User: The target is a galectin from the fish Sinocyclocheilus rhinocerous: MVCKSFTQSVPFNTPIQGGLQDGMSITVCGRVWPNADALEVNLQYGSDVILHFNPRYEGGSGFVVHNTNQKGVWGEEEREYKTPVPRGQAFALQILVTQESYKVTDTYKHRMPFSWVDHIYVFGKVELNLVAFQYLAVRNIY
The starting binder is a nanobody, numbered sequentially along its chain: QVQLQESGGGLVQPGGSLRLSCAASGTTFSLKHAGWYRQAPGKERELVASISAGSTKDYAESVEGRFTISRDNVKNTLYLQMNSLKPEDTAMYYCRDYITNSWGQGTQVTVSS

Computed backbone of the complex, before any changes:
């Protein structure tokens, strides 16, 4: 996948018309700055954070925190001790929506309906080049 | 609709400090993704500091080390602590809620002898 070199302002927030659907994927392309402490990619329902994708780089090798914020309350963190978005590097992050979960590097089971997602938010010391939405019309049946 | 009200601006000498507040009101707490902007006369509005729902903070290079953004989720209030103020910091300061794309009315900060 080749990401275009156009730069979007960060913090970045854009609407998602019609919510997410089973089989959709979201692609976020950018470059993490060498001195980043963290960044966030959030799927929003109003002020609620449906999917919090939070790479953190403090303490060395980087890890990802996933969570959900409902009515101001964070749920239990799900941690992943590898990051698809290494500090100082270009990246192309994909978030696949399935009926059961989001799939990024590992899975995150839905805690709120994915059809409620109305915005995507990107924050941090990141050069943001692309946010794209793709739809898979047919799933393989085995 | 979210309404945002800034306060805490004023006249201060170079090297001084001010603390700006931005109170949010409405049916939904909204200052989870929020920021401070400033606009000097004849210039475009520029980002000064921002804070994410995960409490990650970012600053314009011109204010890093001098300004601190923070949030009180109980009071629904965003803060900007401004230390070591310079004449170049003179501007109207606005808070922004990224969720609703709402802006406050602004509070004037003037740094002058």
């Amino acid at each position: 996948m080749v990401c275009k070199s156009f730069t979007q302002s960060v913090p970045f927030n854009t609407p998602i018309q019609g919510g997410l659907q089973d089989g959709m994927s979201i692609t976020v392309c950018g470059r993490v700055w060498p001195n980043a402490d963290a960044l966030e990619v959030n799927l929003q329902y109003g002020s609620d954070v449906i999917l919090h994708f939070n790479p953190r780089y403090e303490g060395g090798s980087g890890f990802v925190v996933h969570n959900t914020n409902q009515k101001g309350v964070w749920g239990e963190e799900e941690r992943e001790y590898k990051t698809p978005v290494p500090r100082g590097q270009a990246f192309a992050l994909q978030i696949l929506v399935t009926q059961e979960s989001y799939k990024v590097t590992d899975t995150y089971k839905h805690r709120m309906p994915f059809s409620w997602v109305d915005h995507i938010y990107v924050f941090g010391k990141v050069e943001l080049n692309l946010v794209a939405f793709q739809y898979l019309a047919v799933r393989n049946i085995y | 609709q979210v309404q945002l009200q800034e306060s805490g601006g004023g006249l201060v000498q170079p090297g001084g400090s001010l603390r700006l507040s931005c109170a949010a009101s409405g049916t939904t707490f909204s200052l989870k993704h929020a920021g401070w902007y400033r606009q000097a006369p004849g210039k475009e509005r520029e980002l000064v500091a921002s804070i994410s729902a995960g409490s990650t903070k970012d600053y314009a290079e011109s204010v890093e080390g001098r300004f601190t953004i923070s949030r009180d989720n109980v009071k629904n209030t965003l803060y900007l602590q401004m230390n070591s103020l310079k004449p170049e910091d003179t501007a109207m300061y606005y808070c922004r809620d990224y969720i609703t794309n709402s802006w406050g009315q602004g509070t004037q900060v003037t740094v002058s002898s």
Where does it sit?

Advisor: All structures and binding effects here are computed, not measured. The site spans target strands and loops, with polar E40, N42 and Q44 beside the rings of P11, Y121 and F123. In the binder's CDR1, H33 hydrogen-bonds to target N42 and Q44. In CDR2, S52, T56 and the G54 backbone bond to target E40, while D58 forms a salt bridge with target K125. In CDR3, Y98 rests against target P11 and Y121.

User: Assess whether the binder mutations I51L, S52A and G54M damage binding.

Advisor: They do; predicted binding suffers greatly. No reliable placement emerges, so the start remains the reference, the best design so far. Within CDR2, alanine removes the hydroxyl that bonds to target E40, and methionine may crowd the backbone's approach to that residue, but neither effect is isolated.

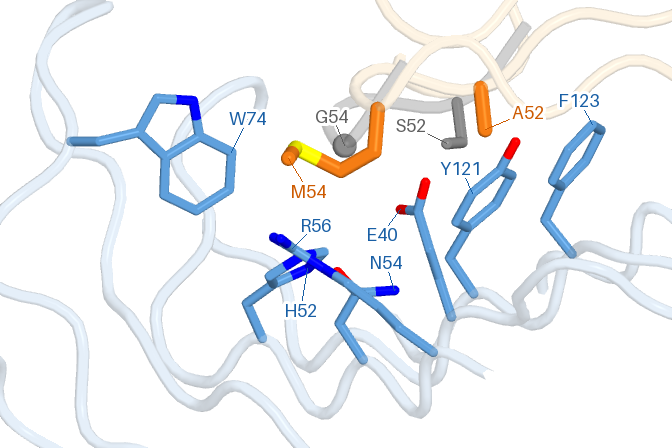
Binder mutations G54M and S52A, old side chains gray and new ones orange, with target residues including E40, W74 and F123 in blue. Dashes in these pictures mark polar contacts in a single prediction; a bond that most other predictions lack is treated as absent in the text.

User: Where does the H33Q, S50G variant stand relative to the reference?

Advisor: Ahead in the predictions, and it becomes the reference. Binder Q33 keeps the bond to target Q44 and packing against Y121. In CDR2, G50 gives up most of serine's contact with target P11 and F123, while binder Y59 gains a backbone bond to target K125. Glycine may let CDR2 settle differently, though either mutation could be responsible.

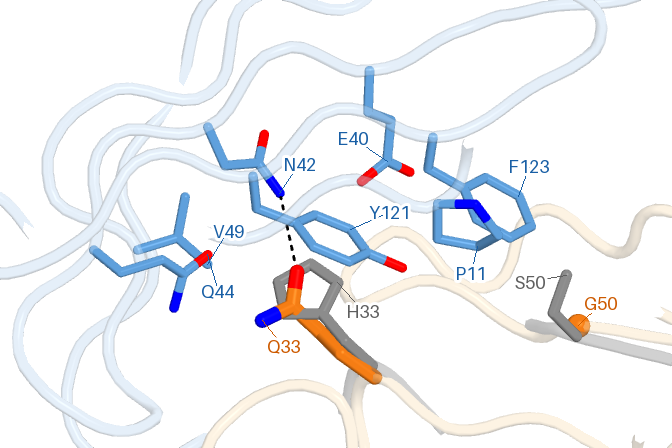
H33Q and S50G with target P11, Q44, Y121 and F123.

User: Do D58A, R96I and Y98L strengthen or weaken the complex?

Advisor: They weaken the modelled complex greatly and are dropped. Binder A58 still meets target F123 but loses the salt bridge. In CDR3, I96 loses arginine's faint contact with target P11, while L98 keeps tyrosine's partners. Smaller side chains may fill the interface less well, but the contacts hardly explain so large a loss.

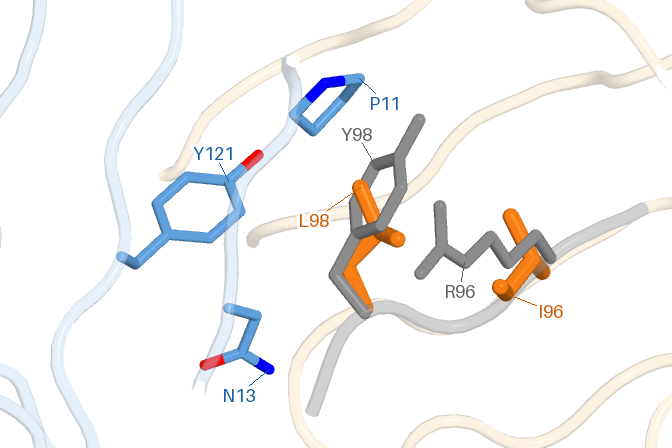
Y98L and R96I with target P11, N13 and Y121.

User: Q33F, G50S and G54A would impair recognition. True?

Advisor: True, predicted recognition is severely impaired, and the reference stays. No dependable complex is modelled. All three mutations add bulk where the binder approaches target Q44, F123 and E40, so crowding is plausible.

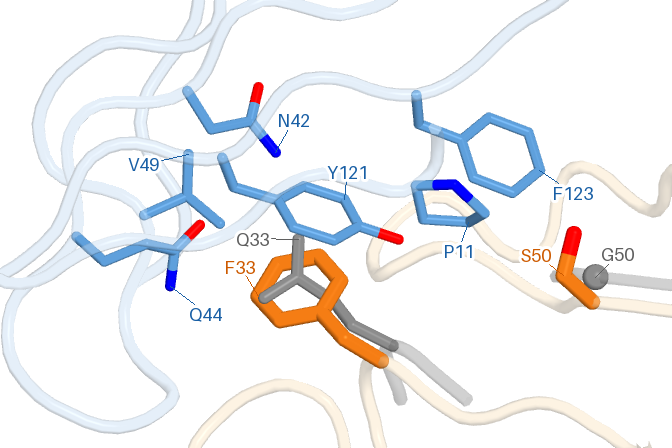
Q33F and G50S with target P11, Q44, Y121 and F123.

User: Assess whether G50R alone damages binding.

Advisor: It does; computed binding suffers badly, so glycine stays. Binder G50 just grazes target F123, and with arginine there is no convincing bound arrangement. A long, charged side chain probably cannot fit against this largely nonpolar patch.

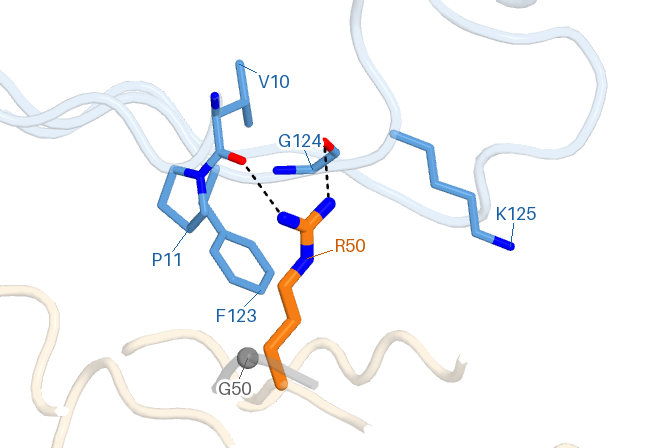
G50R with target V10, P11, F123 and K125.

User: Where does S52T with R96Q and Y98I stand?

Advisor: Far behind the reference in predicted binding, and it is discarded. Its placement is too uncertain to read contacts. Branching might disturb binder position 52 beside target E40, or losing the Y98 ring might loosen packing on target P11 and Y121.

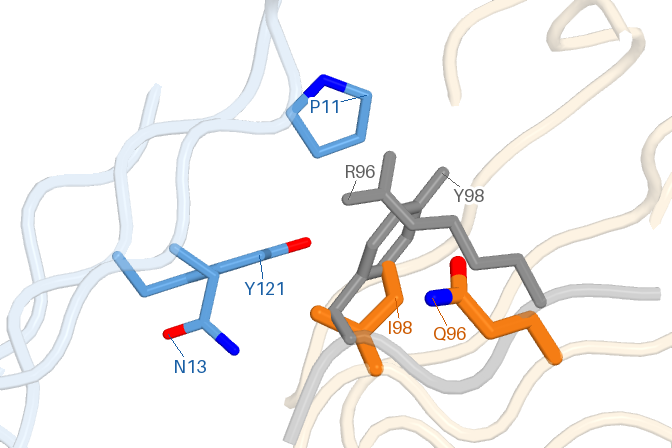
Y98I and R96Q with target P11, N13 and Y121.

User: Does S30Q strengthen or weaken the complex?

Advisor: Neither, by prediction, so S30 stays. Neither side chain at this CDR1 position makes lasting contact with the target.

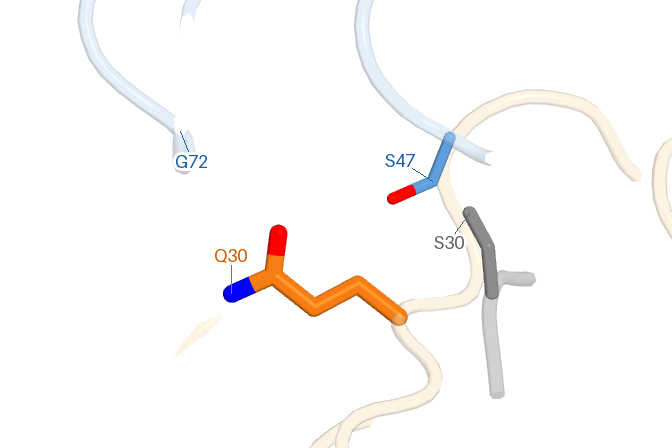
S30Q with target S47 and G72.

User: T56L would impair recognition. True?

Advisor: Not true; recognition is predicted to improve, and L56 joins the reference. Threonine bonds to target E40 and touches F123, whereas leucine lies against target A38, L39 and F123. Broader nonpolar packing apparently outweighs losing both that bond and the one from binder Y59 to target K125.

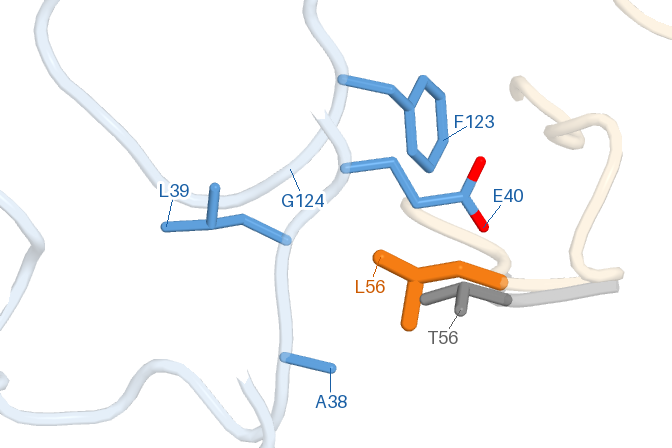
T56L with target A38, L39, E40 and F123.

User: Assess whether Q33M with K57I damages binding.

Advisor: It doesn't; predicted binding is stable, and the reference stands. Binder M33 trades a hydrogen bond, here to target N42, for packing against Q44, and still meets Y121. Position 57 in CDR2 only skims target F123 either way. Binder K32 also loses its bond to target N69.

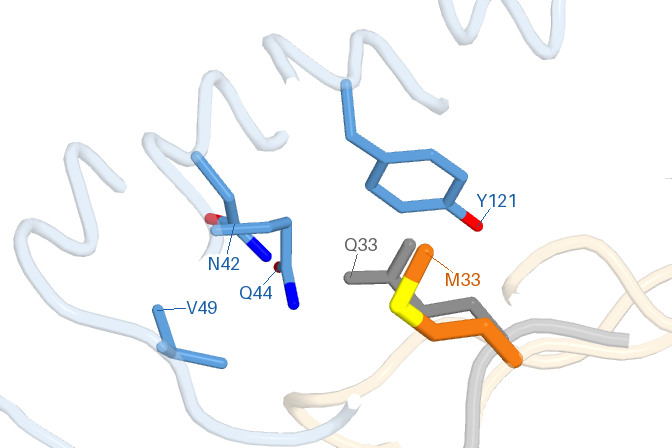
Q33M with target N42, Q44 and Y121.

User: Where does the K32S, Q33H variant stand?

Advisor: Level with the reference in the predictions, and it is not kept. Binder S32 lacks lysine's bond to target N69, while H33 bonds to target Q44 and retains Y121. This suggests the lysine's bond is dispensable.

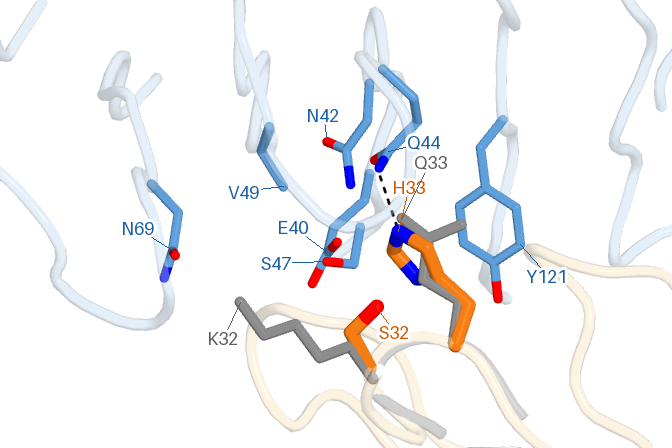
Q33H and K32S with target Q44, S47, N69 and Y121.

User: Do I51V, L56Y and D58L strengthen or weaken the complex?

Advisor: They strengthen the modelled complex, and all three enter the reference. Binder Y56 packs against target A38, E40, N54 and F123 and hydrogen-bonds to target N54 and R56. A ring with a polar tip seems suited to this mixed surface. Binder L58 exchanges the salt bridge for packing across target P11, F123, G124 and K125, while V51 remains marginal. Their separate contributions are unresolved.

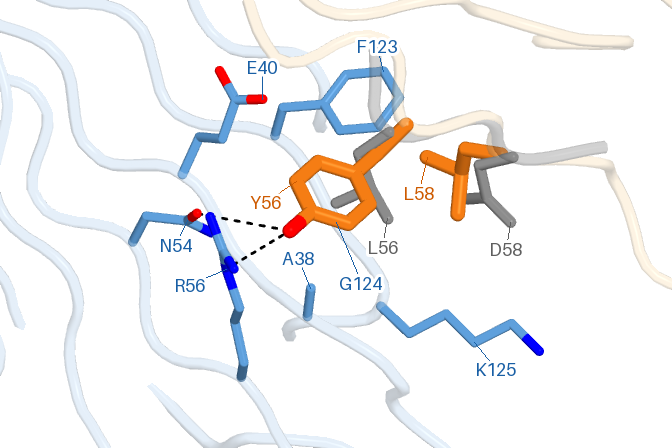
L56Y and D58L with target A38, N54, R56, F123 and K125.

User: S30K with A53S would impair recognition. True?

Advisor: True, predicted recognition is impaired, and neither is kept. Binder K30 merely brushes target S47, and position 53 in CDR2 stays in light contact with target E40, V49 and W74. Serine might bury an unpaired hydroxyl, but the contacts give no clear cause.

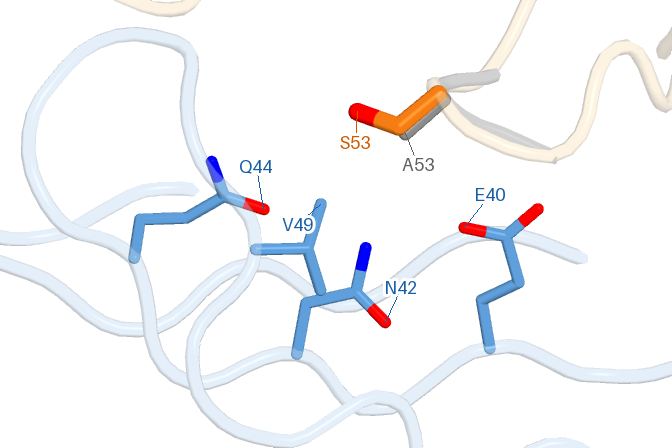
A53S with target E40, N42, Q44 and V49.

User: Assess whether F29S, Q33H and Y56T damage binding.

Advisor: They do; expected binding suffers greatly, so the reference holds. Binder T56 bonds to target E40 but no longer reaches target N54 and R56, and framework L47 of the binder loses target P11. In CDR1, H33 preserves glutamine's contacts and S29 hardly engages. Losing tyrosine is a plausible, unisolated cause.

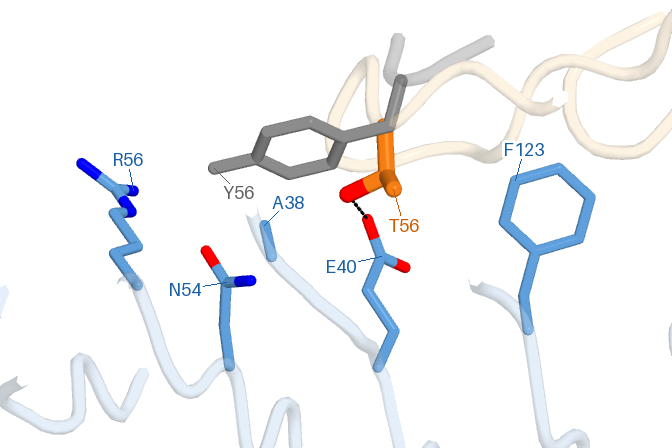
Y56T with target E40, N54, R56 and F123.

User: Where does Q33L alone stand?

Advisor: Behind the reference in computed binding, so glutamine stays. Leucine packs against target Q44 and Y121 without the hydrogen bond. Since methionine also lacks that bond and is tolerated in an earlier variant, leucine's branched shape may be part of the cost.

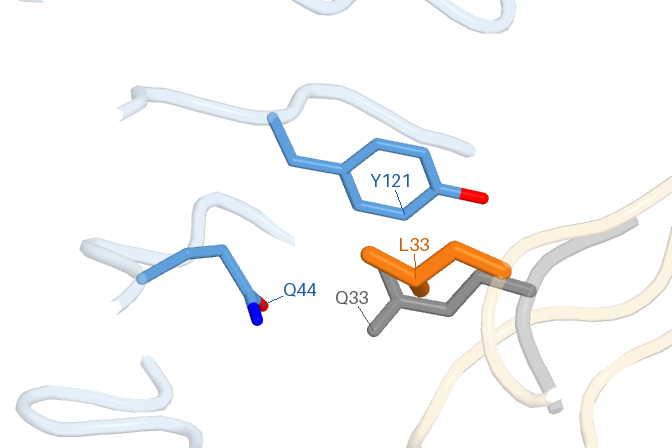
Q33L with target Q44 and Y121.

User: Do G50S, Y56P and N101E strengthen or weaken the complex?

Advisor: They weaken it in the predictions and are set aside. Binder P56 retains only target A38 among tyrosine's partners, and binder L47 and I99 lose packing on target P11 and S47, respectively. New contacts from binder S50, S52 and A53 to target F123, Y121 and W74 apparently fail to compensate. Position 101 in CDR3 stays peripheral.

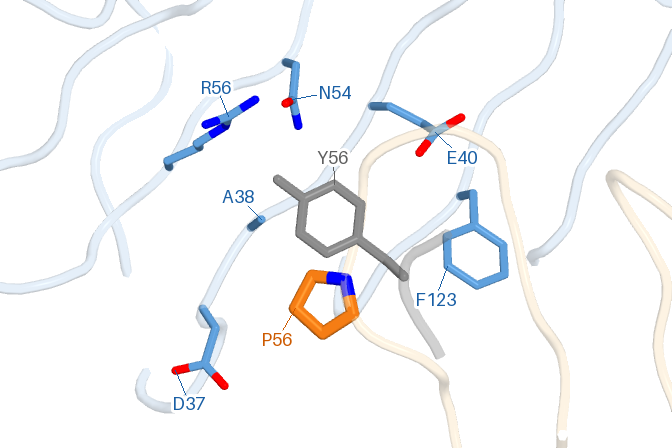
Y56P with target A38, N54, R56 and F123.

User: G50S, Y56N and Y98T would impair recognition. True?

Advisor: True, modelled recognition is impaired, leaving the reference unchanged. Binder N56 bonds to target E40 instead of target N54 and R56. Binder T98 keeps its backbone bond to target N13 but loses P11, which binder S50 now touches. Replacing two aromatic rings with small polar groups probably costs packing.

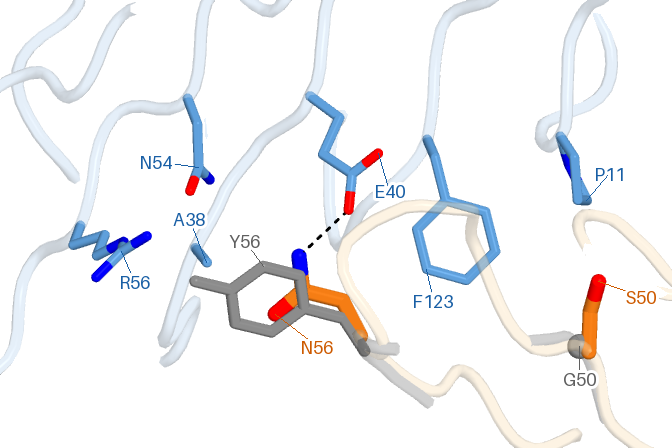
Y56N and G50S with target P11, E40, N54, R56 and F123.

User: Assess whether F29Y damages binding.

Advisor: It doesn't; predicted binding is stable, and F29 stays. Neither ring at this CDR1 position engages the target consistently, so the added hydroxyl seems to have little to do.

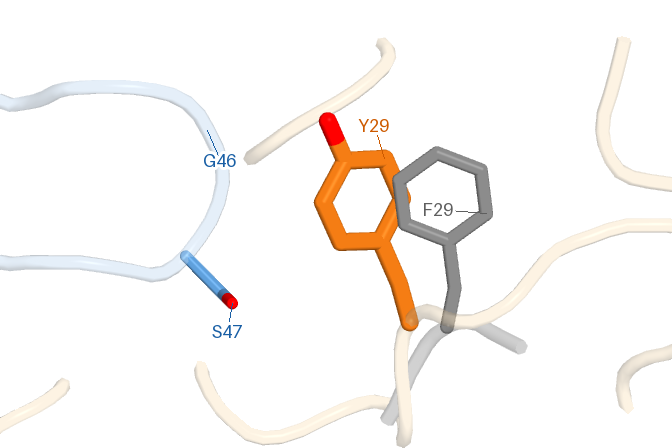
F29Y with target G46 and S47.

User: Where does K32S with Q33H and Y56T stand?

Advisor: Behind the reference by prediction, and it is dropped. Binder position 32 stays marginal, and H33 bonds to target N42. Binder T56 bonds to target E40 through backbone and side chain but gives up target N54 and R56. Because K32S with Q33H is neutral in an earlier variant, Y56T is the likeliest cause.

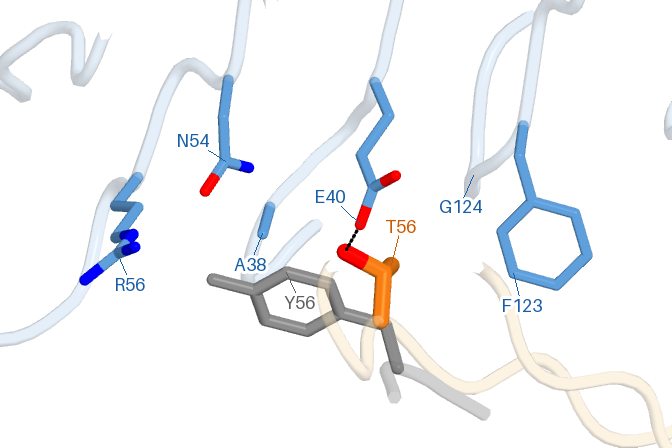
Y56T with target A38, E40, N54, R56 and F123.

User: Which design is best overall?

Advisor: The one carrying H33Q, S50G, I51V, T56Y and D58L relative to the start: QVQLQESGGGLVQPGGSLRLSCAASGTTFSLKQAGWYRQAPGKERELVAGVSAGSYKLYAESVEGRFTISRDNVKNTLYLQMNSLKPEDTAMYYCRDYITNSWGQGTQVTVSS
Its predicted binding is far better than the start's, and its interface is modelled with confidence.

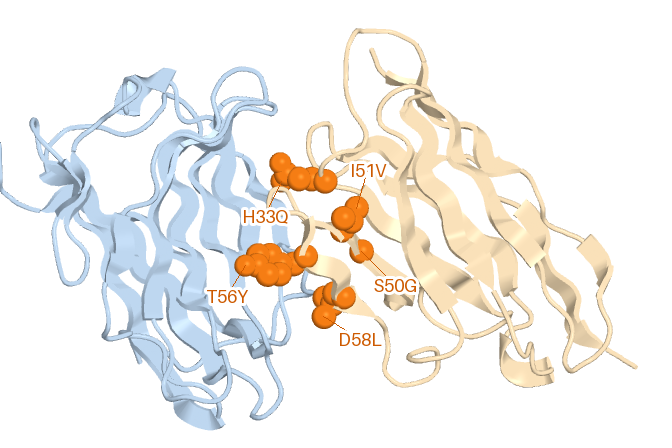
The whole final complex, target pale blue and binder pale orange, with side chains that differ from the start as orange spheres.

User: What does this target want from a binder?

Advisor: The predictions favor a CDR2 that covers target F123 and satisfies the polar residues nearby. At binder position 56, leucine beats threonine, and the best design has tyrosine reaching target N54 and R56, alongside a nonpolar leucine at binder position 58. Small residues accompany them: G50, A53, and S52 and G54, which both bond to target E40.

Binder position 33 suits glutamine against target Q44 and Y121, with histidine and methionine apparently tolerated. In CDR3, Y98 covers target P11 and Y121, and I99 meets target G46 and S47. The binder's framework adds L47 against target P11 and a salt bridge from E64 to target K125.

The predictions argue directly against arginine at binder position 50 and leucine at 33. They also disfavor shrinking binder Y56 or Y98 and replacing S52 or G54, though that evidence comes only from combined mutations.